# Side-chain substitutions in a minibinder against a DUF1257 protein

The target was a bacterial DUF1257 domain-containing protein, possibly a single domain of it. Its site combined an exposed β-strand edge with the face of a neighbouring helix.

Target sequence: MSHISRLKTRFVEKRYLLEALRDLGYEPEEGDLEIHSVRGKRTAVEIRIQPPLSYPIGFRKVKGAYEIVADWFGVMGVRPREFKQQLAQRYAYHAARDQLEAQGFTLVEETNEAGQIHLLLRRIG

Starting binder, 73 residues: MTVRLLADREVTPGKEPRQGPVRIYIDEDGEARYLMAAYFKRGGKNWVAIFEAPADLETFREIIARVSELFGQ

Backbone model:
Amino acid sequence: MSHISRLKTRFVEKRYLLEALRDLGYEPEEGDLEIHSVRGKRTAVEIRIQPPLSYPIGFRKVKGAYEIVADWFGVMGVRPREFKQQLAQRYAYHAARDQLEAQGFTLVEETNEAGQIHLLLRRIG
Amino acid sequence: MTVRLLADREVTPGKEPRQGPVRIYIDEDGEARYLMAAYFKRGGKNWVAIFEAPADLETFREIIARVSELFGQ
């Protein structure tokens, strides 16, 4: 049955979420936006992406963390579990890099191996 | 605390791990996790401690703080 569902996440910081979405090839829109279901139900979101030839995917902050909001029956080319996992990995990358750099670490090398991200950082100080 | 110490050992000079201090992967339950290596000196020798933790802002910040405090210079 078509309906808008909500997936909980651990995404707190909008900037890391936006960068993660861009890494996955989307152009996120911000604002007082909405998404709609196949059956025409609408709900408010703060961030929206538009997969090609697909119903939209939105994000809304609830109790300090973003939820992924979509009617997955209408979403084409995006699987919810895979999407959340890929997004979580990119989010974690940006959060880790930003926080380590803020503590005086410098990224020396970055590699991807078997679906895992490896960061080599070196602290100057 | 969800941070786990997986190993600590003396590092032979020139034998440092090839991966960086942070590896980001998706676990069996589909959640992102950090695998982190902390390098420090003790008794004139180089050591490494390897930790695993959930990849969220609060846990990551705690891991960095604890590694820096316990194995600081």

The binder's second strand paired with the target's edge, V22 and I24 making backbone hydrogen bonds to target L119 and I117. The binder's third strand and helix lay against the target helix, between Q85 and Q103. All structures and outcomes here were computed, and none was tested experimentally. Each mutant was compared with the best design so far, called the reference.

## 1. G to Y at position 30

The mutant with Y in place of binder G30 ranked worse. The glycine, in the third strand, only grazed target R81 and Q85, and with tyrosine the binder could not be placed reliably. The site may lack room for a ring, or the backbone may need glycine's flexibility.

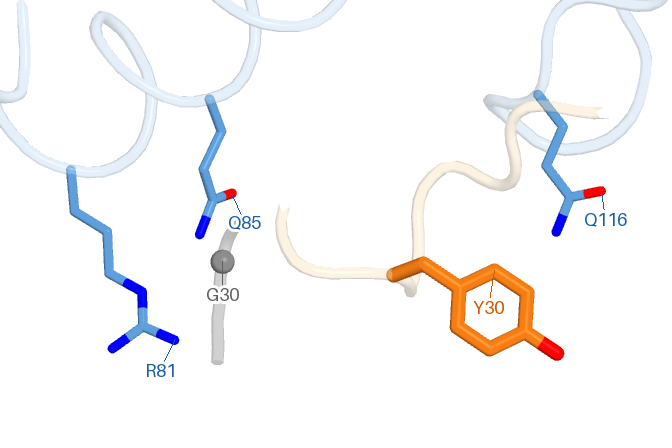
G (gray) to Y (orange) at position 30, overlaid on the reference pose, with target R81, Q85 and Q116 in blue. Throughout, dashed lines are the polar contacts of just the one model drawn; the description keeps to bonds found in a majority of the models.

## 2. F to L at position 60

Changing F to L at position 60 made the modelled interaction much stronger, and this mutant became the reference. From the binder helix, phenylalanine had rested against target A96, Q99 and L100; leucine sat over A95, A96 and Q99. Binder L57 also gained target V12 and binder I64 gained Q99, while P21 lost target L121. The smaller hydrophobe probably let the helices fit together better.

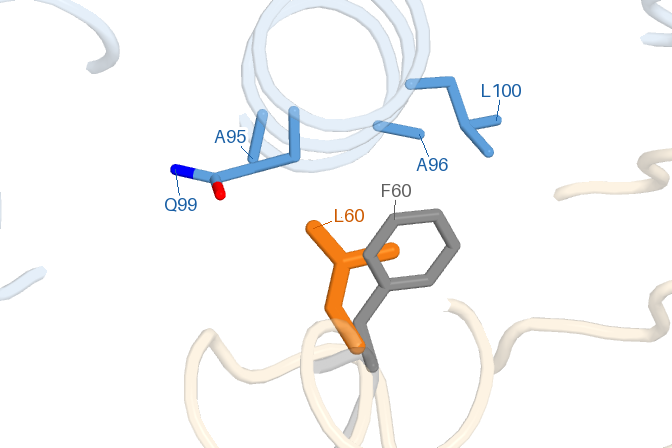
F to L at position 60, with target A95, A96, Q99 and L100.

## 3. R to Y at position 23

R to Y at position 23 was computed to be strongly unfavorable. On the pairing strand, arginine had hydrogen-bonded to target Q116 and lain against it and H118. The mutant gave no trustworthy complex, perhaps because a rigid ring fits poorly between those side chains.

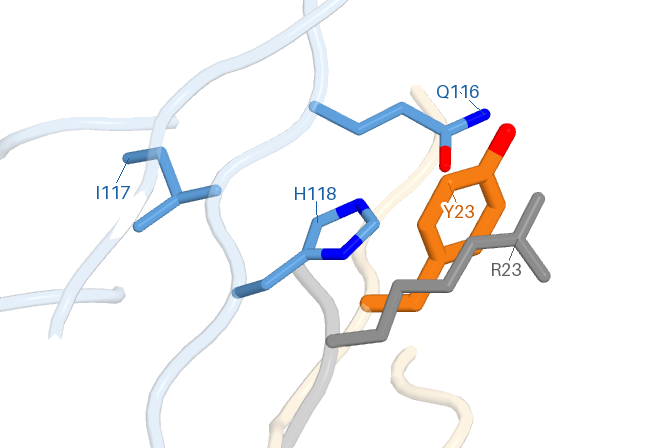
R to Y at position 23, overlaid on the reference pose, with target Q116, I117 and H118.

## 4. I to T at position 24

With T replacing binder I24, the design ranked far worse. Isoleucine had tied the two parts of the site together, its backbone bonding to target I117 and Q89 while it nestled against Q89, A92 and Y93. No dependable pose remained. Lost hydrophobic surface may have mattered in this reference, though the cause could be specific to threonine.

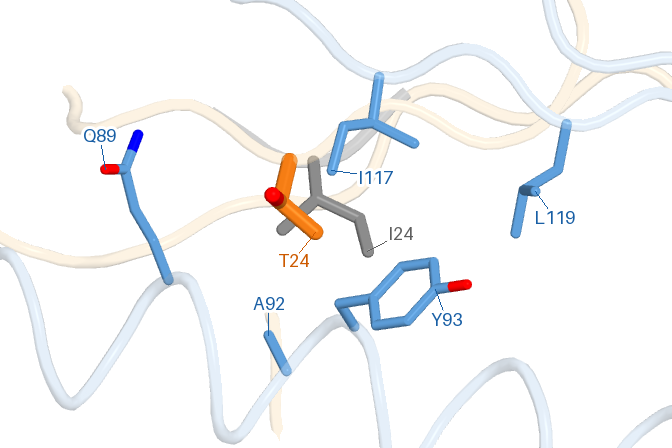
I to T at position 24, with target Q89, A92, Y93, I117 and L119.

## 5. I to G at position 64

The modelled interaction became much weaker on changing I to G at position 64. This helix residue had covered target Q99, L100 and Q103, and without its side chain the binder's placement was uncertain. Glycine presumably left L100 uncovered and may also have loosened the binder helix.

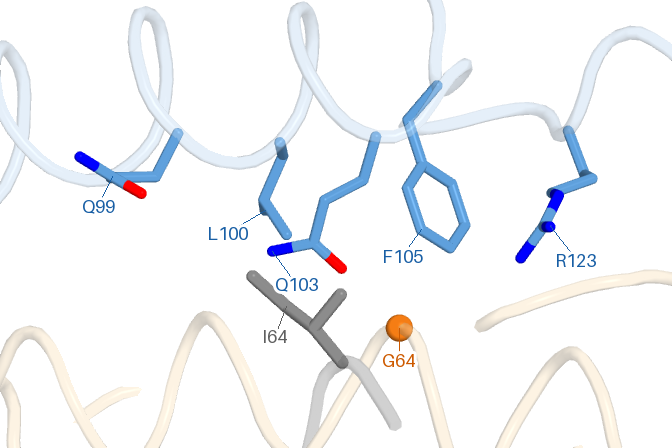
I to G at position 64, with target Q99, L100, Q103, F105 and R123.

## 6. L to D at position 60

L to D at position 60 ranked far worse. Leucine's contacts with target A95, A96 and Q99 gave way to a model with no settled arrangement. Alanines offer a carboxylate nothing in return for the water it sheds, so burying a charge here was probably costly.

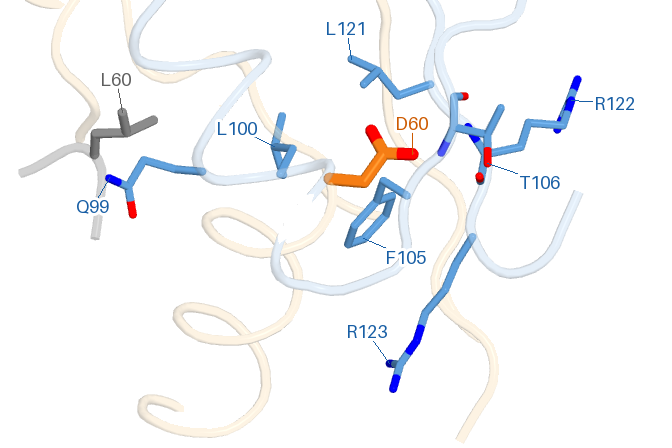
L to D at position 60, overlaid on the reference pose, with target residues including Q99, L100, F105 and L121.

## 7. R to N at position 23

Substituting N for binder R23 left the ranking about level, and the reference kept arginine. Asparagine gave up target Q116 but touched and hydrogen-bonded to H118, which binder Q19 no longer reached. A compact polar residue apparently served as well as a long, charged one.

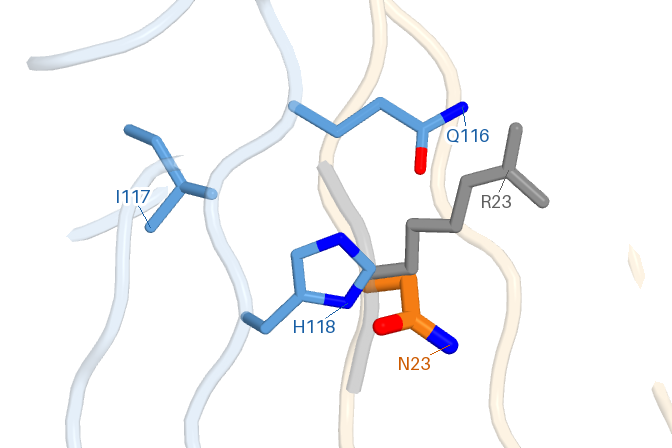
R to N at position 23, with target Q116, I117 and H118.

## 8. I to Q at position 64

I to Q at position 64 was computed to be unfavorable. Where isoleucine had engaged target Q99, L100 and Q103, glutamine merely brushed Q103. Among other adjustments, binder L60 lost target A95. A flexible amide seems a poor replacement for branched hydrocarbon beside L100.

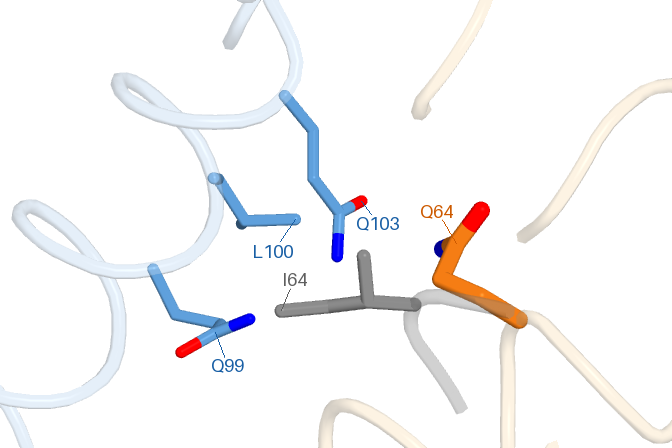
I to Q at position 64, with target Q99, L100 and Q103.

## 9. L to V at position 57

Shortening L to V at position 57 made little difference to the ranking and was not carried forward. At the start of the binder helix, leucine touched target V12 and Y16, whereas valine retained only Y16. Binder R23 also lost its hydrogen bond to target Q116. Neither lost contact appears to have been essential.

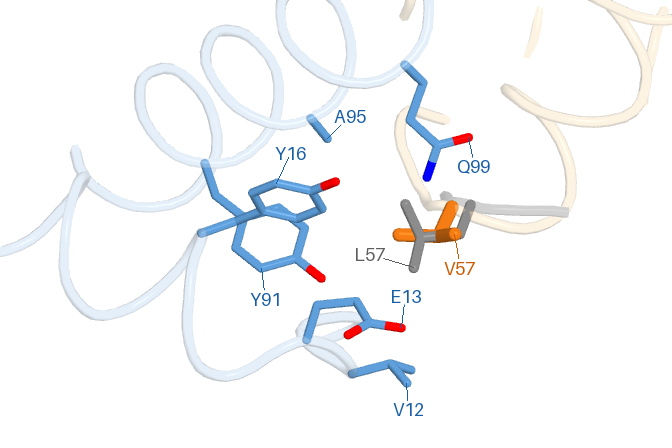
L to V at position 57, with target residues including V12, E13 and Y16.

## 10. L to F at position 57

The mutant carrying F instead of L at position 57 ranked worse. The ring kept target V12 but exchanged Y16 for E13. Elsewhere, binder E31 formed a salt bridge with target K84, and binder I24 lost its packing against Q89. The bulkier residue may have unsettled the fit by more than the new ion pair could repay.

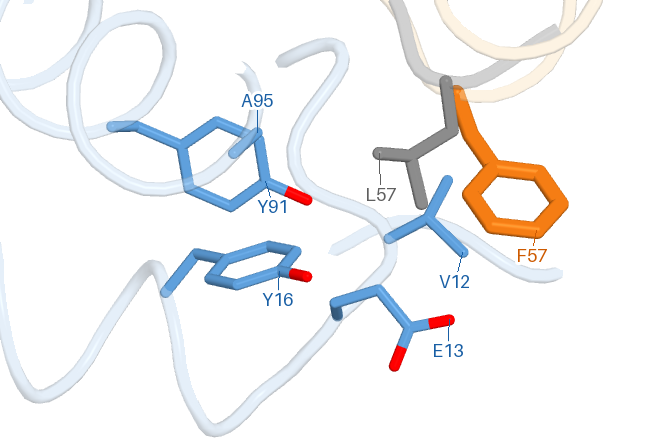
L to F at position 57, with target V12, E13, Y16, Y91 and A95.

## 11. I to Y at position 64

I to Y at position 64 greatly weakened the modelled interaction. Isoleucine had fitted against target Q99, L100 and Q103, but tyrosine yielded no convincing complex. Taken with glycine and glutamine, this suggested that the space between the helices suits a medium-sized aliphatic group.

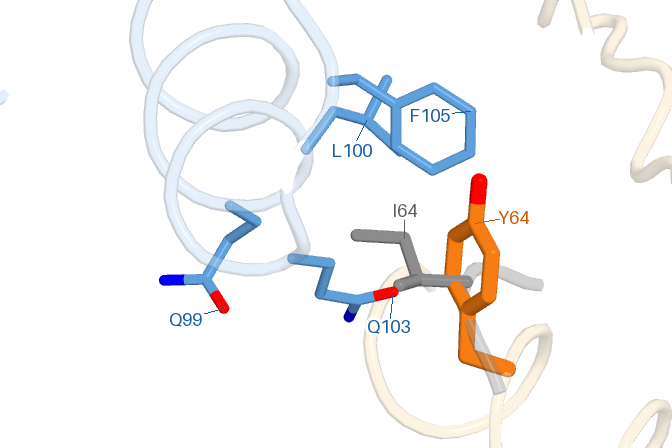
I to Y at position 64, with target Q99, L100, Q103 and F105.

## 12. L to S at position 60

Replacing L with S at position 60 was computed to be unfavorable. The binder adopted a different pose, in which serine had no consistent partner on the target. A small hydroxyl side chain probably could not cover target A95, A96 and Q99 as leucine had.

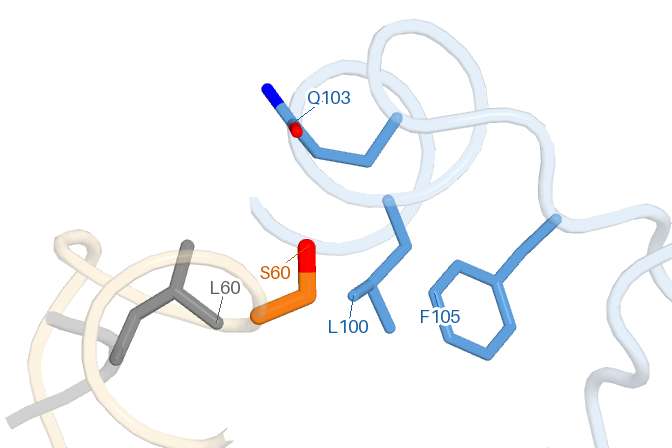
L to S at position 60, with the reference binder overlaid on the new pose beside target L100, Q103 and F105.

## 13. G to P at position 30

G to P at position 30 ranked far worse. Proline made fuller contact with target Q85 than glycine had, but the binder slid, and its V22 switched backbone partners from target L119 to L121. New contacts with target F105 and L120 accompanied this change of strand register. As with tyrosine, losing glycine's small size or backbone freedom may have been the cause.

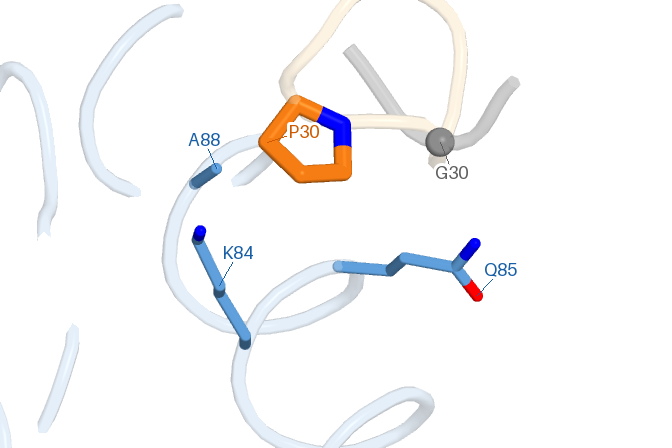
G to P at position 30, with the reference binder overlaid on the new pose beside target K84, Q85 and A88.

## 14. S to L at position 68

S to L at position 68 ranked far better and joined L60 in the reference. Serine, further along the binder helix, had scarcely reached target Q103 and R123; leucine lay against Q103 and F105. Covering that aromatic ring probably extended the hydrophobic interface, outweighing the packing lost by binder Q19 on target H118 and by V22 on target L119.

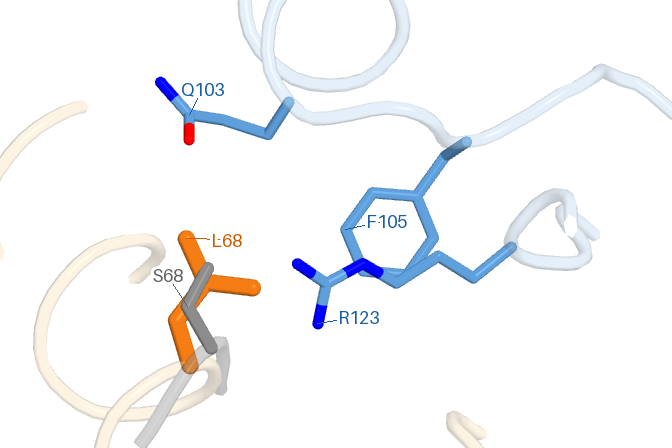
S to L at position 68, with target Q103, F105 and R123.

## 15. R to Y at position 23

R to Y at position 23, now alongside L68, again made the modelled interaction much weaker. Arginine had bonded to target Q116 and leaned on H118, while the tyrosine mutant could not be positioned with any certainty. Better helix packing evidently did not offset a ring at this strand position.

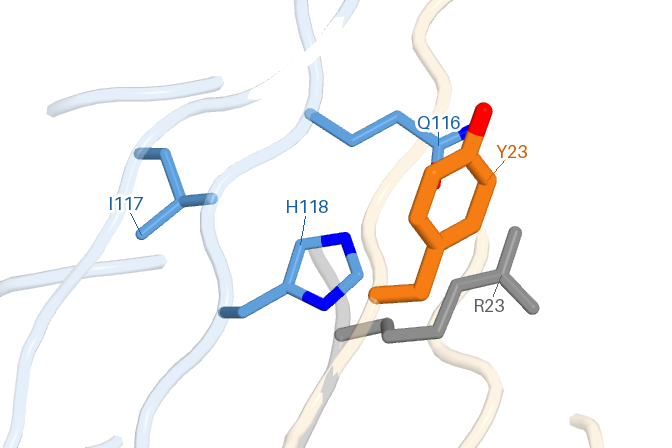
R to Y at position 23, overlaid on the reference pose, with target Q116, I117 and H118.

## 16. G to L at position 20

G to L at position 20 was computed to be favorable, giving a new reference. Glycine, early in the pairing strand, had only skimmed target L120. Leucine reached target L100 and F105 and made a backbone hydrogen bond to L121, while binder V22 and R23 regained packing against target L119 and Q116. Leucine favors strand geometry more than glycine does, so it may have both extended the pairing and filled a hydrophobic gap.

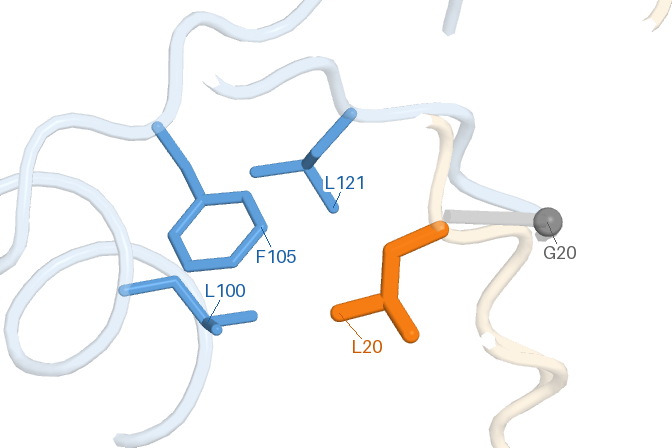
G to L at position 20, with target L100, F105 and L121.

## 17. I to N at position 24

The ranking hardly moved with I to N at position 24, and isoleucine stayed. Asparagine preserved the backbone bonds to target Q89 and I117, trading contact with A92 and Y93 for I117. Binder L57 moved from target Q99 to Y16, and binder R61 lost its bond to Q99. The contacts do not explain why asparagine was tolerated when threonine was not, although this reference had L20 and L68 for support.

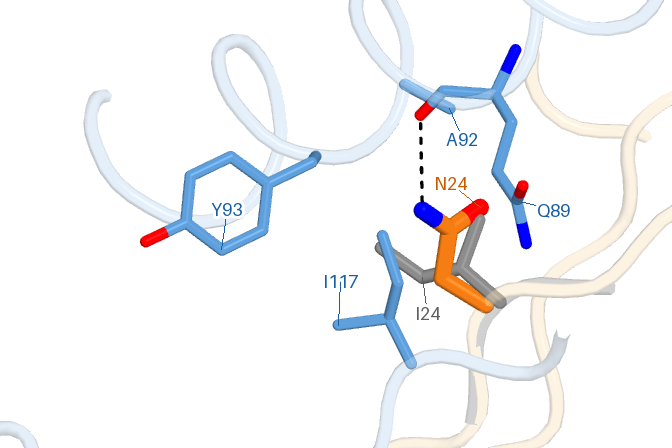
I to N at position 24, with target Q89, A92, Y93 and I117.

## 18. L to G at position 68

L to G at position 68 was computed to be roughly neutral, so leucine was retained. It had contacted target Q103, F105 and R123, whereas glycine only just reached R123. Given leucine's earlier benefit, the local contacts cannot account for this. Possibly binder L20, now also covering F105, had made L68 less important.

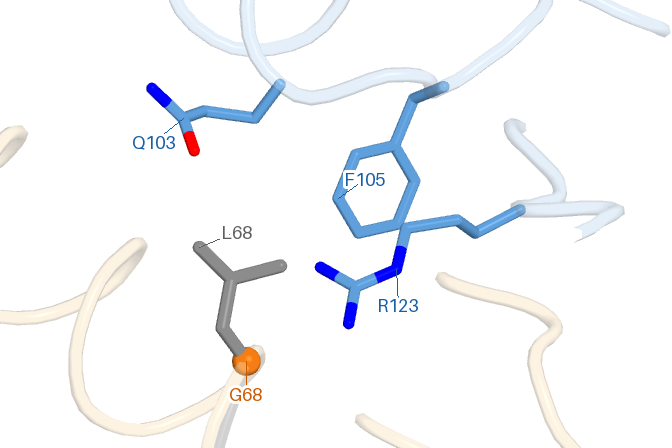
L to G at position 68, with target Q103, F105 and R123.

## The final design and what the target favors

The best design ranked far better than the start and carried G to L at position 20, F to L at position 60 and S to L at position 68.

Final sequence: MTVRLLADREVTPGKEPRQLPVRIYIDEDGEARYLMAAYFKRGGKNWVAIFEAPADLETLREIIARVLELFGQ

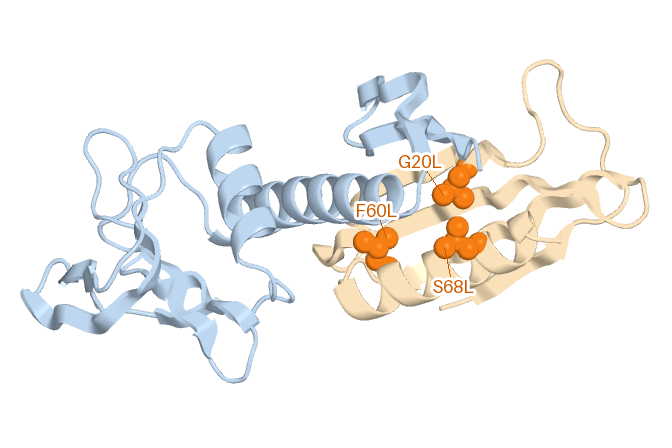
The final complex, with the target pale blue, the binder pale orange and the substituted side chains L20, L60 and L68 as orange spheres.

Its interface was predicted with confidence. Binder R18, L20, V22 and I24 paired through their backbones with target R123, L121, L119 and I117, respectively. Binder Y34 bonded to the backbone of target A92, and binder D56 formed a salt bridge with R10, though neither was varied.

The predictions favored keeping that strand register and flanking it with medium-sized aliphatic side chains: leucine at 60 over target A95 and A96, isoleucine at 64 against L100, and leucines at 20 and 68 around F105, with L68 dispensable once L20 was present. Binder position 57 accepted leucine or valine, 23 accepted arginine or asparagine, and 30 did best as glycine. Isoleucine was the safe choice at 24, although asparagine matched it in the final background. The predictions disfavored aromatic rings at 23, 30, 57, 60 and 64, polar or charged residues at 60, glycine or glutamine at 64, threonine at 24 and proline at 30.